The starting design is an 87-residue helical minibinder that lays its first and third helices against a PIN domain-containing protein. All structures and binding effects here are computed predictions, not measurements.

Target sequence: MRILLDTHILLWTLADSPRLSTRARRLIEDASEVHVSAASFWEMAIKIGLGKLNVGLDTVRDGCRESGFIELPIAVEHTLAIRDLGNHHRDPFDRILVATAMTEPMRLLTADPQVAGYSELAVLV

Starting design: DNRFLFFLFLRATGMARRYLRSVVDEEEAAEYKRAFQKALQSGDPEAKRRVREIKIRVLRRMIRLAEEQGDEEVLAKARAQLARLEQ

In silico complex, binder last:
């Protein structure tokens, strides 16, 4: 299974956080490809600048590379697919992640039921 | 089980999960997890160095195990990773 991590799942994975569910751990361990979007790095950079997140971005990138996670750039096709999403969730980062999963395609791991409601490709974990 | 982060490292190198428990014990996995989390949160150079040291140590054990079992695929992958870490 090819999977895309949402930003919280990514951070919880690298931190081995107890917030990361057993289901998420198994899916990550068994996936053929684990992708992380440049959008998640952009979101983290914003949150660090606002004082809402305390991590080293270089260390996150290094952790991704050492874990064999595939860095996925944002493509125009990802952004065009946002038009196909409903309007019940306003977070632009969640929206681009769902649109990316729909376009590639791949399964999006998320702990947020609102994000999981966007597409059958989202996996609530 | 503290071996999750080390499993991710081994998966990235293409090495089989079945060796994990043979080459990483519980205390070493906990040490790796603490160092990795510290490096993640603070970028601490000492924590990063500790992570690298543990990887090298475990890879050397994996090389010995792969040699004993004639596992040429794991042997080649573990040697490649060790060379990258030792430069």
């Amino acid at each position: 299974m090819r999977i895309l991590l949402d930003t919280h799942i990514l951070l919880w994975t690298l931190a081995d956080s107890p917030r990361l569910s057993t289901r998420a751990r198994r899916l990550i361990e068994d996936a053929s490809e684990v992708h992380v979007s440049a959008a998640s790095f952009w979101e983290m950079a914003i949150k660090i600048g606002l004082g809402k997140l305390n991590v080293g971005l270089d260390t996150v990138r290094d952790g991704c590379r050492e874990s064999g996670f595939i860095e996925l750039p944002i493509a125009v096709e990802h952004t065009l697919a946002i038009r196909d999403l409903g309007n019940h969730h306003r977070d632009p980062f969640d929206r681009i992640l769902v649109a990316t999963a729909m376009t590639e395609p791949m399964r999006l791991l998320t702990a947020d039921p609102q994000v999981a409601g966007y597409s059958e490709l989202a996996v609530l974990v | 089980d503290n071996r999750f982060l080390f499993f991710l490292f081994l998966r990235a190198t293409g090495m089989a999960r079945r060796y994990l428990r043979s080459v990483v014990d519980e205390e070493e996995a906990a040490e790796y997890k603490r160092a990795f989390q510290k490096a993640l949160q603070s970028g601490d150079p000492e924590a990063k160095r500790r992570v690298r040291e543990i990887k090298i140590r475990v890879l050397r054990r994996m090389i010995r195990l792969a040699e004993e079992q004639g596992d040429e695929e794991v042997l080649a992958k573990a040697r490649a990773q060790l060379a990258r870490l030792e430069q």

On the binder's helix 1, Phe4 nestles among the target's Thr13, Asp16, Leu20, Arg25 and Glu29, while Arg11 hydrogen-bonds to the target backbone. On helix 3, Phe36 and Leu40 meet a largely nonpolar patch around target Leu14. The binder's Arg17, Lys33 and Lys55 add salt bridges to acidic side chains.

Each mutant is built from, and compared with, the best design so far, called the working design. Substitutions are always in the binder, and target residues are marked as such.

## Mutant 1: position 4

What happens on changing Phe4 to Asp?

Result: Predicted affinity is far lower, and the starting design stays. The mutant cannot be placed reliably on the target. Aspartate removes the ring and would put a negative charge near the target's Asp16 and Glu29, so lost packing and repulsion probably both contribute.

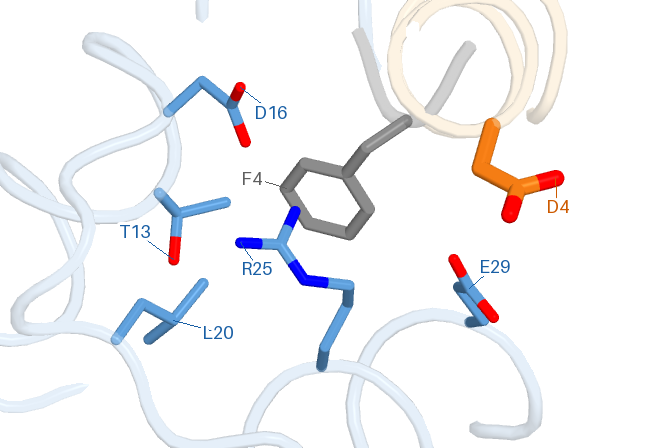
Phe4 to Asp, with the old side chain gray, the new one orange, and target Thr13, Asp16, Leu20, Arg25 and Glu29 blue. Each close-up shows one of several predicted models, with close polar atoms joined by dashes; the text goes by what most predictions agree on, which may be fewer bonds.

## Mutant 2: positions 8, 17 and 40

How do Leu8 to Pro, Arg17 to Lys and Leu40 to Gln fare together?

Result: They score far below the working design, with no dependable binding arrangement. Proline may distort helix 1 where Leu8 meets target Phe69, and polar glutamine seems ill suited to Leu40's place by target Leu14 and Val60.

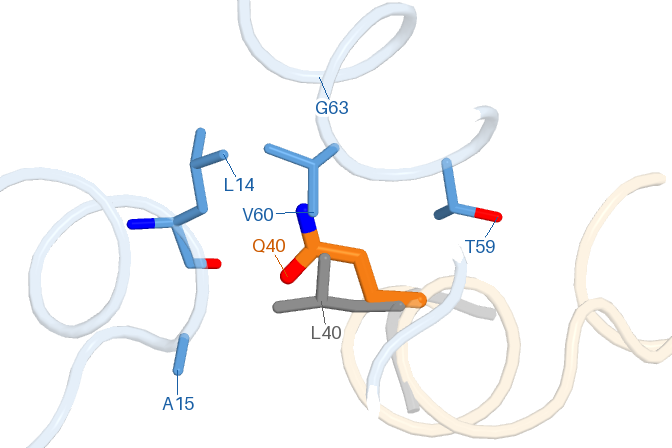
Leu40 to Gln, overlaid on the earlier design's pose, with target Leu14, Ala15, Thr59 and Val60.

## Mutant 3: position 39

What does Ala39 to Lys do?

Result: The mutant is predicted to bind better and becomes the working design. On helix 3, alanine offers only a backbone hydrogen bond to target Thr59, a role that now passes to Leu40. The long, positive lysine reaches target Glu66, and this salt bridge likely explains the gain.

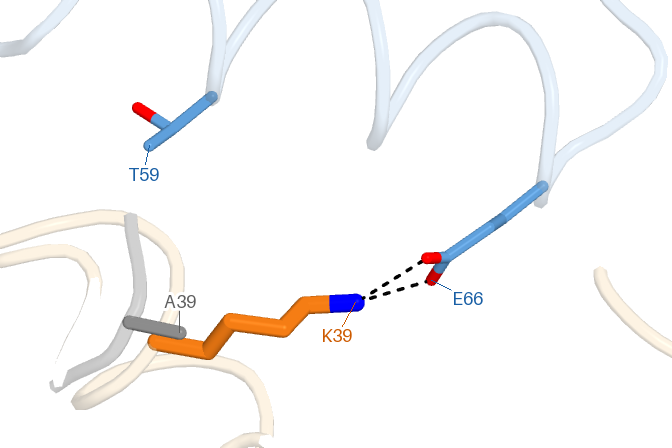
Ala39 to Lys, beside target Thr59 and Glu66.

## Mutant 4: positions 4, 12 and 55

What about Phe4 to Glu, Ala12 to Asn and Lys55 to Asp?

Result: Predicted affinity is much lower, and the binder's placement becomes uncertain. An acid again replaces the ring at position 4, while helix 4 trades its salt bridge with target Glu66 for a like charge. Both plausibly repel this acidic surface.

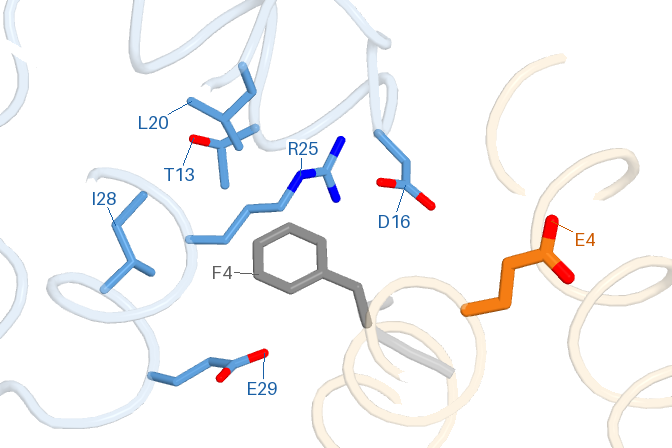
Phe4 to Glu, overlaid on the earlier design's pose, with target Asp16, Leu20, Arg25 and Glu29.

## Mutant 5: positions 4, 5 and 17

Where do Phe4 to Leu, Leu5 to His and Arg17 to Phe lead?

Result: This mutant scores far below the working design. Leucine at position 4 no longer reaches target Thr13, Leu20 or Arg25, and helix 2 loses Arg17's salt bridges to target Glu29 and Asp30. His5 adds hydrogen bonds to the backbone of target Thr13 and Leu14, apparently too little compensation.

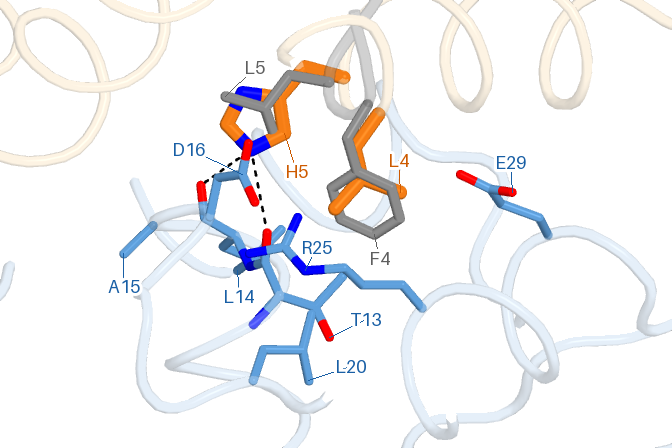
Phe4 to Leu and Leu5 to His, with target Thr13, Leu14, Asp16 and Glu29.

## Mutant 6: positions 4, 41 and 55

What comes of Phe4 to Trp, Gln41 to Phe and Lys55 to Arg?

Result: Predicted affinity is higher, and all three are carried forward. Tryptophan keeps phenylalanine's contacts, extends to target Ile28 and hydrogen-bonds to the backbone of target Thr13, something its ring NH makes possible. Where Gln41 only grazes target Asn54, Phe41 rests against target Ala15 and Val55. Arg55 preserves the salt bridge to target Glu66. Either new ring could account for much of the gain.

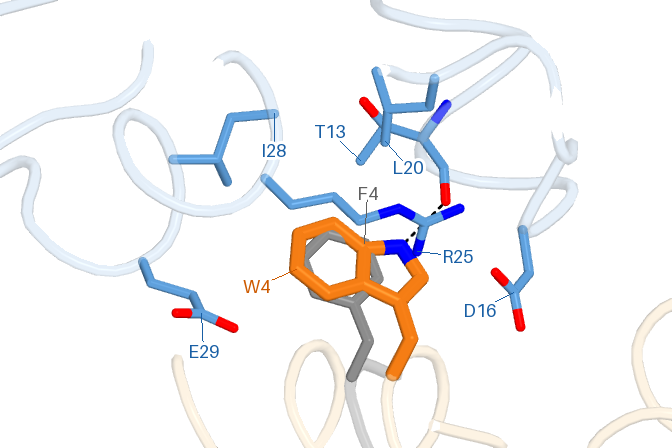
Phe4 to Trp, among target Thr13, Asp16, Leu20, Arg25, Ile28 and Glu29.

## Mutant 7: positions 9, 62 and 81

How does the design respond to Phe9 to Ile, Met62 to Leu and Gln81 to Arg?

Result: Predicted affinity is about the same, so none is kept. Arg81 brings helix 5 into contact with target Glu66 through a salt bridge and a backbone hydrogen bond. Arg55 loses its own bridge to that residue, so the effects may cancel. Positions 9 and 62 make little or no contact either way.

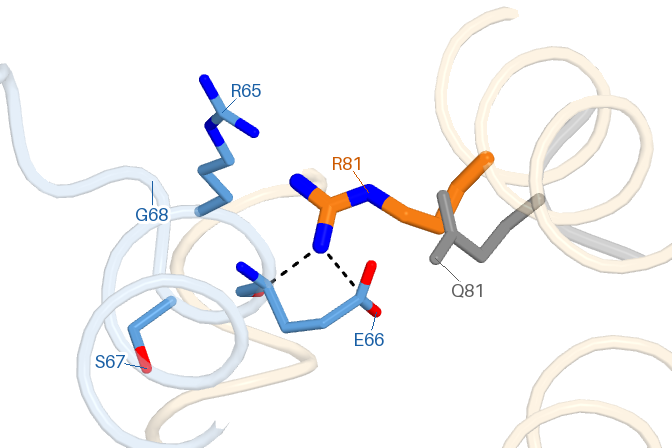
Gln81 to Arg, beside target Arg65, Glu66, Ser67 and Gly68.

## Mutant 8: positions 11, 40 and 55

What follows from Arg11 to Tyr, Leu40 to Phe and Arg55 to Leu?

Result: The mutant is predicted to bind far worse. Tyrosine loses Arg11's hydrogen bonds to the backbone of target Ala31, Ser67 and Gly68, and Leu55 cannot pair with target Glu66. Phe40 keeps much of leucine's packing, making the missing arginines the likelier cause.

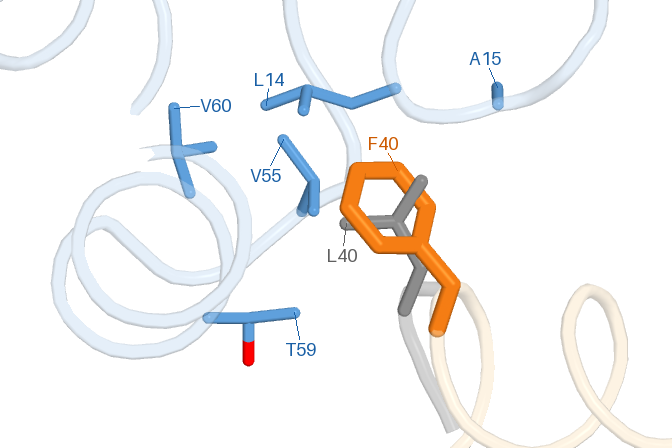
Leu40 to Phe, with target Leu14, Ala15, Val55, Thr59 and Val60.

## Mutant 9: positions 7, 9 and 16

What is the effect of Phe7 to Tyr, Phe9 to Ile and Ala16 to Gly?

Result: The trio scores above the working design and is adopted. Tyr7 lies against target Glu29 as phenylalanine does, Ile9 only skims target Glu66, and loop residue Gly16 has no lasting contact. Elsewhere, Arg11's hydrogen bonding shifts from target Ser67 to Ile28, and Phe36 meets target Thr59. The contacts offer no clear explanation.

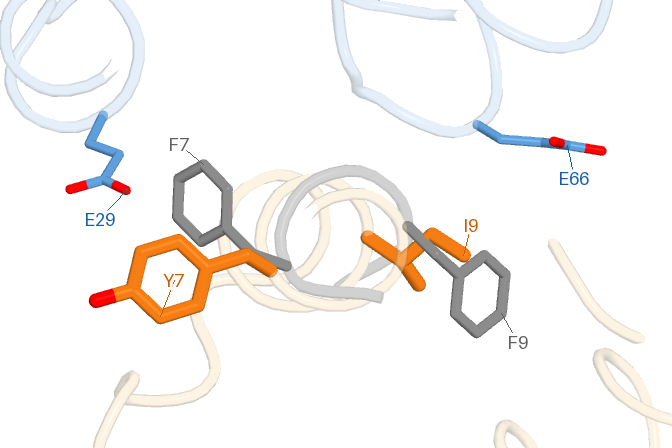
Phe7 to Tyr and Phe9 to Ile, with target Glu29 and Glu66.

## Mutant 10: positions 7, 8 and 85

How do Tyr7 to Trp, Leu8 to Ile and Leu85 to Ile turn out?

Result: Predicted affinity is far lower. Trp7 still meets target Glu29, Ile8 gains contact with target Thr13, and position 85 stays off the interface. However, Trp4 and Arg11 lose their hydrogen bonds to target Thr13 and Ile28, respectively, suggesting that helix 1 sits less comfortably.

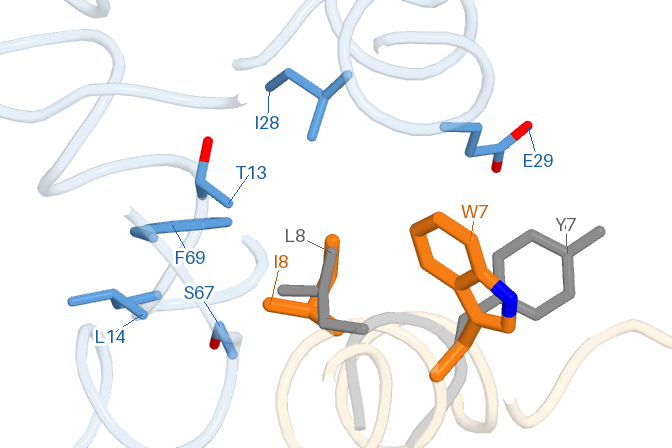
Leu8 to Ile and Tyr7 to Trp, with target Thr13, Ile28, Glu29 and Ser67.

## Mutant 11: positions 4, 8 and 85

What happens with Trp4 to Lys, Leu8 to Val and Leu85 to Ile?

Result: The combination scores far below the working design. Despite the nearby acids, Lys4 merely brushes target Arg25 and Glu29, giving up tryptophan's broad packing and hydrogen bond. Val8 finds target Thr13, Ile28 and Phe69, but that seems unable to make up for the ring.

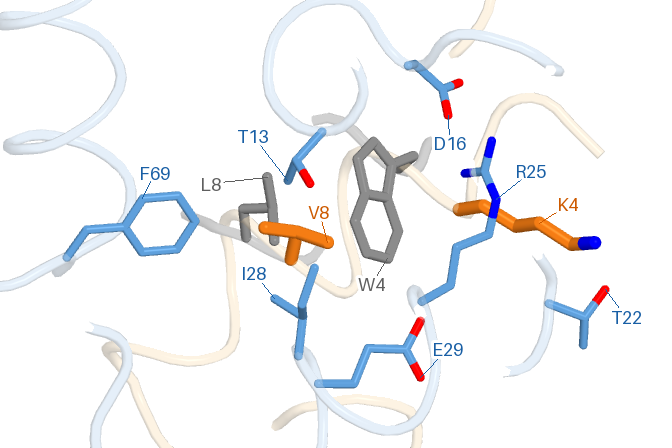
Trp4 to Lys and Leu8 to Val, with target Thr13, Arg25, Ile28, Glu29 and Phe69.

## Mutant 12: positions 4, 41 and 81

What do Trp4 to Phe, Phe41 to Gln and Gln81 to Lys do?

Result: They give a much lower predicted affinity. Position 4 loses its hydrogen bond to target Thr13 and its reach to target Ile28, while position 41 lets go of target Ala15 and Val55. This fits mutant 6, though the loss of Gln81's hydrogen bond to the backbone of target Glu66 may also matter.

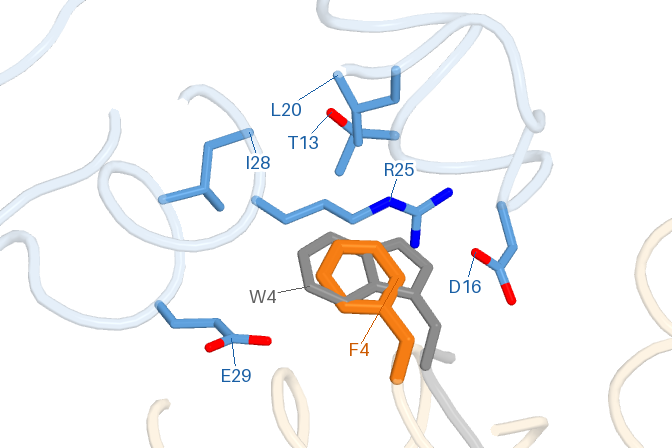
Trp4 to Phe, among target Thr13, Asp16, Leu20, Arg25, Ile28 and Glu29.

## Mutant 13: positions 7, 36 and 37

How about Tyr7 to Trp, Phe36 to Tyr and Gln37 to Tyr?

Result: This set is predicted to bind far worse. Tyr36 loosens phenylalanine's contact with target Leu14 and Thr59, perhaps because its hydroxyl fits poorly there. Tyr37 loses the hydrogen bond to the backbone of target Ala15. Trp7 stays against target Glu29 but, as in mutant 10, could share the blame.

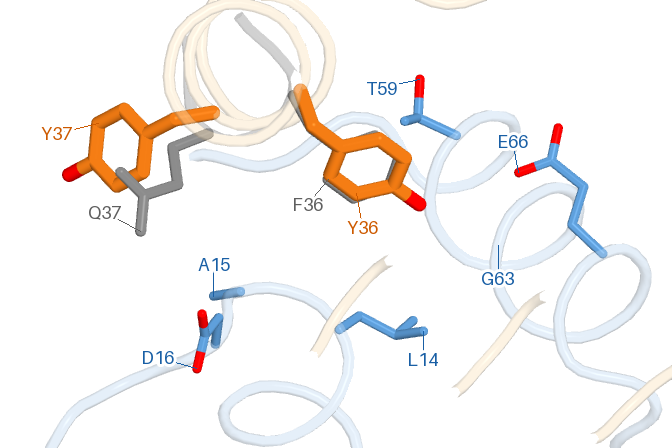
Phe36 to Tyr and Gln37 to Tyr, with target Leu14, Ala15, Thr59 and Gly63.

## Mutant 14: positions 22, 37 and 55

Where do Ser22 to Gly, Gln37 to Leu and Arg55 to Lys land?

Result: The mutant scores below the working design. Leu37 touches target Ala15 but cannot supply glutamine's hydrogen bond, and Lys55 keeps the salt bridge to target Glu66 with less packing. Gly22, off the interface, might also loosen helix 2.

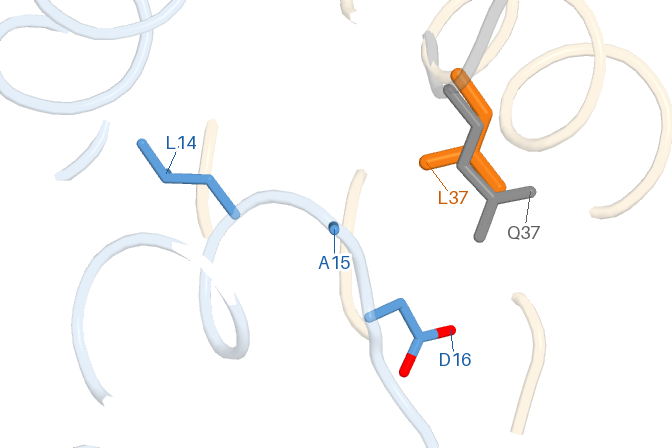
Gln37 to Leu, beside target Leu14, Ala15 and Asp16.

## Mutant 15: positions 3, 31 and 81

What comes of Arg3 to Tyr, Glu31 to Ala and Gln81 to Arg?

Result: Predicted affinity is higher, and all three join the working design. Arg81 keeps glutamine's hydrogen bond to the backbone of target Glu66, adds one to that of target Arg65, and forms a salt bridge with target Glu66. Arg55 loses its bridge there, while Lys39 pairs with target Asp62. Similar changes bring no net gain in mutant 7, so the altered background or positions 3 and 31, both off the interface, may contribute.

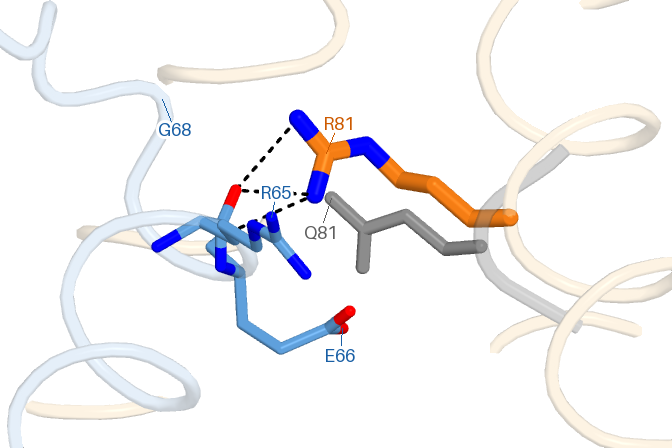
Gln81 to Arg, beside target Arg65, Glu66 and Gly68.

## Mutant 16: positions 4, 8 and 9

How do Trp4 to Met, Leu8 to Tyr and Ile9 to Leu fare?

Result: The mutant is predicted to bind much worse. Of tryptophan's partners, methionine retains only target Glu29, and Leu9 has little hold on target Glu66. Tyr8 spreads across target Thr13, Ile28, Ser67 and Phe69, yet extra packing here again appears insufficient without Trp4.

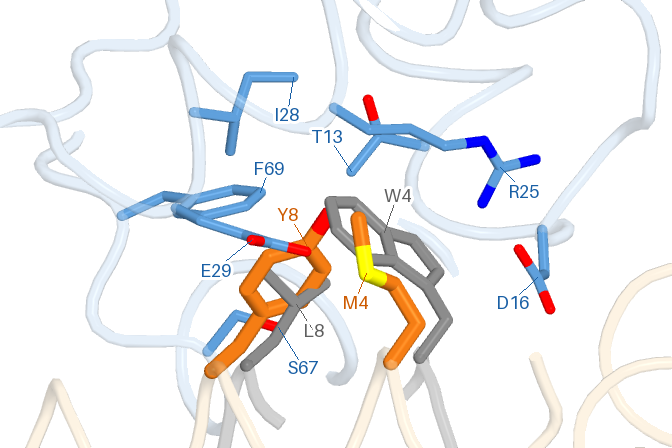
Trp4 to Met and Leu8 to Tyr, with target Thr13, Ile28, Glu29, Ser67 and Phe69.

## Mutant 17: positions 7, 9 and 34

What follows from Tyr7 to Leu, Ile9 to Gln and Arg34 to Ala?

Result: Predicted affinity is far lower. Positions 7 and 9 still meet target Glu29 and Glu66, and position 34 remains out of contact. The cost may be indirect, since Trp4 loses its hydrogen bond to target Thr13, and Arg11 those to target Ile28 and Glu29.

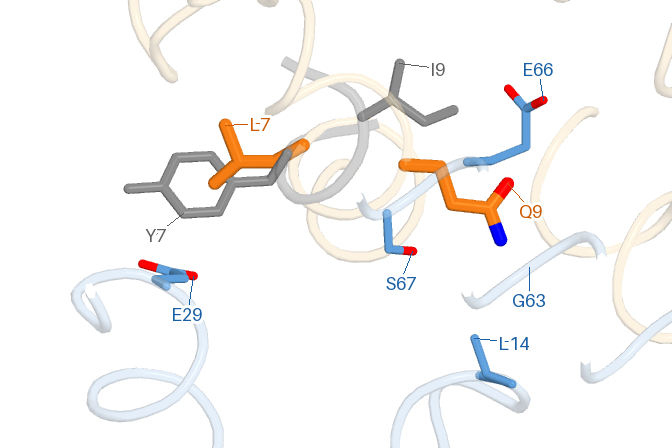
Ile9 to Gln and Tyr7 to Leu, with target Leu14, Glu29, Glu66 and Ser67.

## Mutant 18: positions 9, 12 and 36

What is the effect of Ile9 to Ala, Ala12 to Gly and Phe36 to Ile?

Result: Together they score far below the working design. Each smaller side chain gives up packing: position 9 with target Glu66, position 12 with target Ser67, and position 36 with target Leu14, Thr59 and Gly63. A looser fit along both helices is the probable cause.

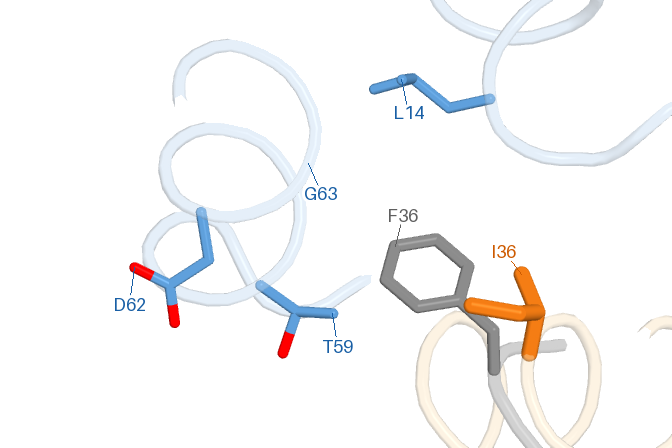
Phe36 to Ile, with target Leu14, Thr59, Asp62 and Gly63.

## Mutant 19: positions 12, 37 and 39

How does the design respond to Ala12 to Asn, Gln37 to His and Lys39 to Tyr?

Result: It is predicted to bind far worse. His37 preserves the hydrogen bond to target Ala15, but Tyr39 replaces the salt bridge to target Asp62 with a hydrogen bond. Asn12 loses alanine's fit against target Ser67, and Arg11 leaves target Glu29. Lost charge pairing and crowding at position 12 are both plausible causes.

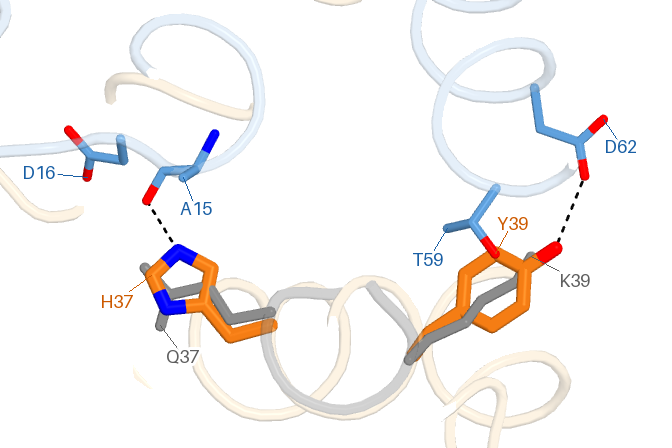
Lys39 to Tyr and Gln37 to His, with target Ala15, Asp16, Thr59 and Asp62.

## What this target wants

The best design is mutant 15, which also carries the substitutions of mutants 3, 6 and 9. Its predicted affinity is far higher than the starting design's, and its interface is modelled with confidence.

Final design: DNYWLFYLILRATGMGRRYLRSVVDEEEAAAYKRAFQKKLFSGDPEAKRRVREIRIRVLRRMIRLAEEQGDEEVLAKARARLARLEQ

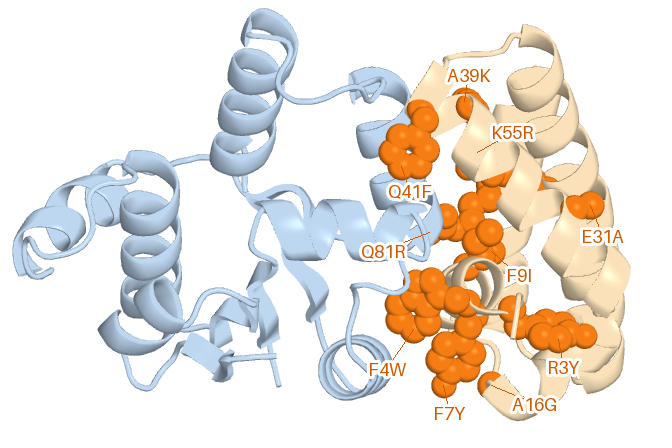
The final complex, with the target pale blue, the binder pale orange, and side chains that differ from the start as orange spheres.

On helix 1, the predictions favor a large aromatic at position 4, especially tryptophan, which spans the site between target Thr13 and Glu29 and donates a hydrogen bond. Arg11 adds hydrogen bonds to the target backbone. Tyr7, Leu8, Ile9 and a small Ala12 appear to keep these anchors seated.

On helix 3, they favor hydrophobic Phe36, Leu40 and Phe41 over the target's Leu14, Ala15, Val55 and Thr59, with a hydrogen-bond donor at position 37. Around this core, they favor positive side chains facing the target's acids: Arg17 by target Glu29, Lys33 by target Asp16, and Lys39, Arg55 and Arg81 by target Asp62 and Glu66.

The predictions argue against a nonaromatic residue at position 4, particularly an acid, and against removing Arg11 or the positive charges facing the target. Even conservative changes at positions 7, 8 and 36 deserve caution. Most substitutions come in groups, so the firmest single-position lessons are to avoid aspartate at position 4 and to prefer lysine over alanine at position 39.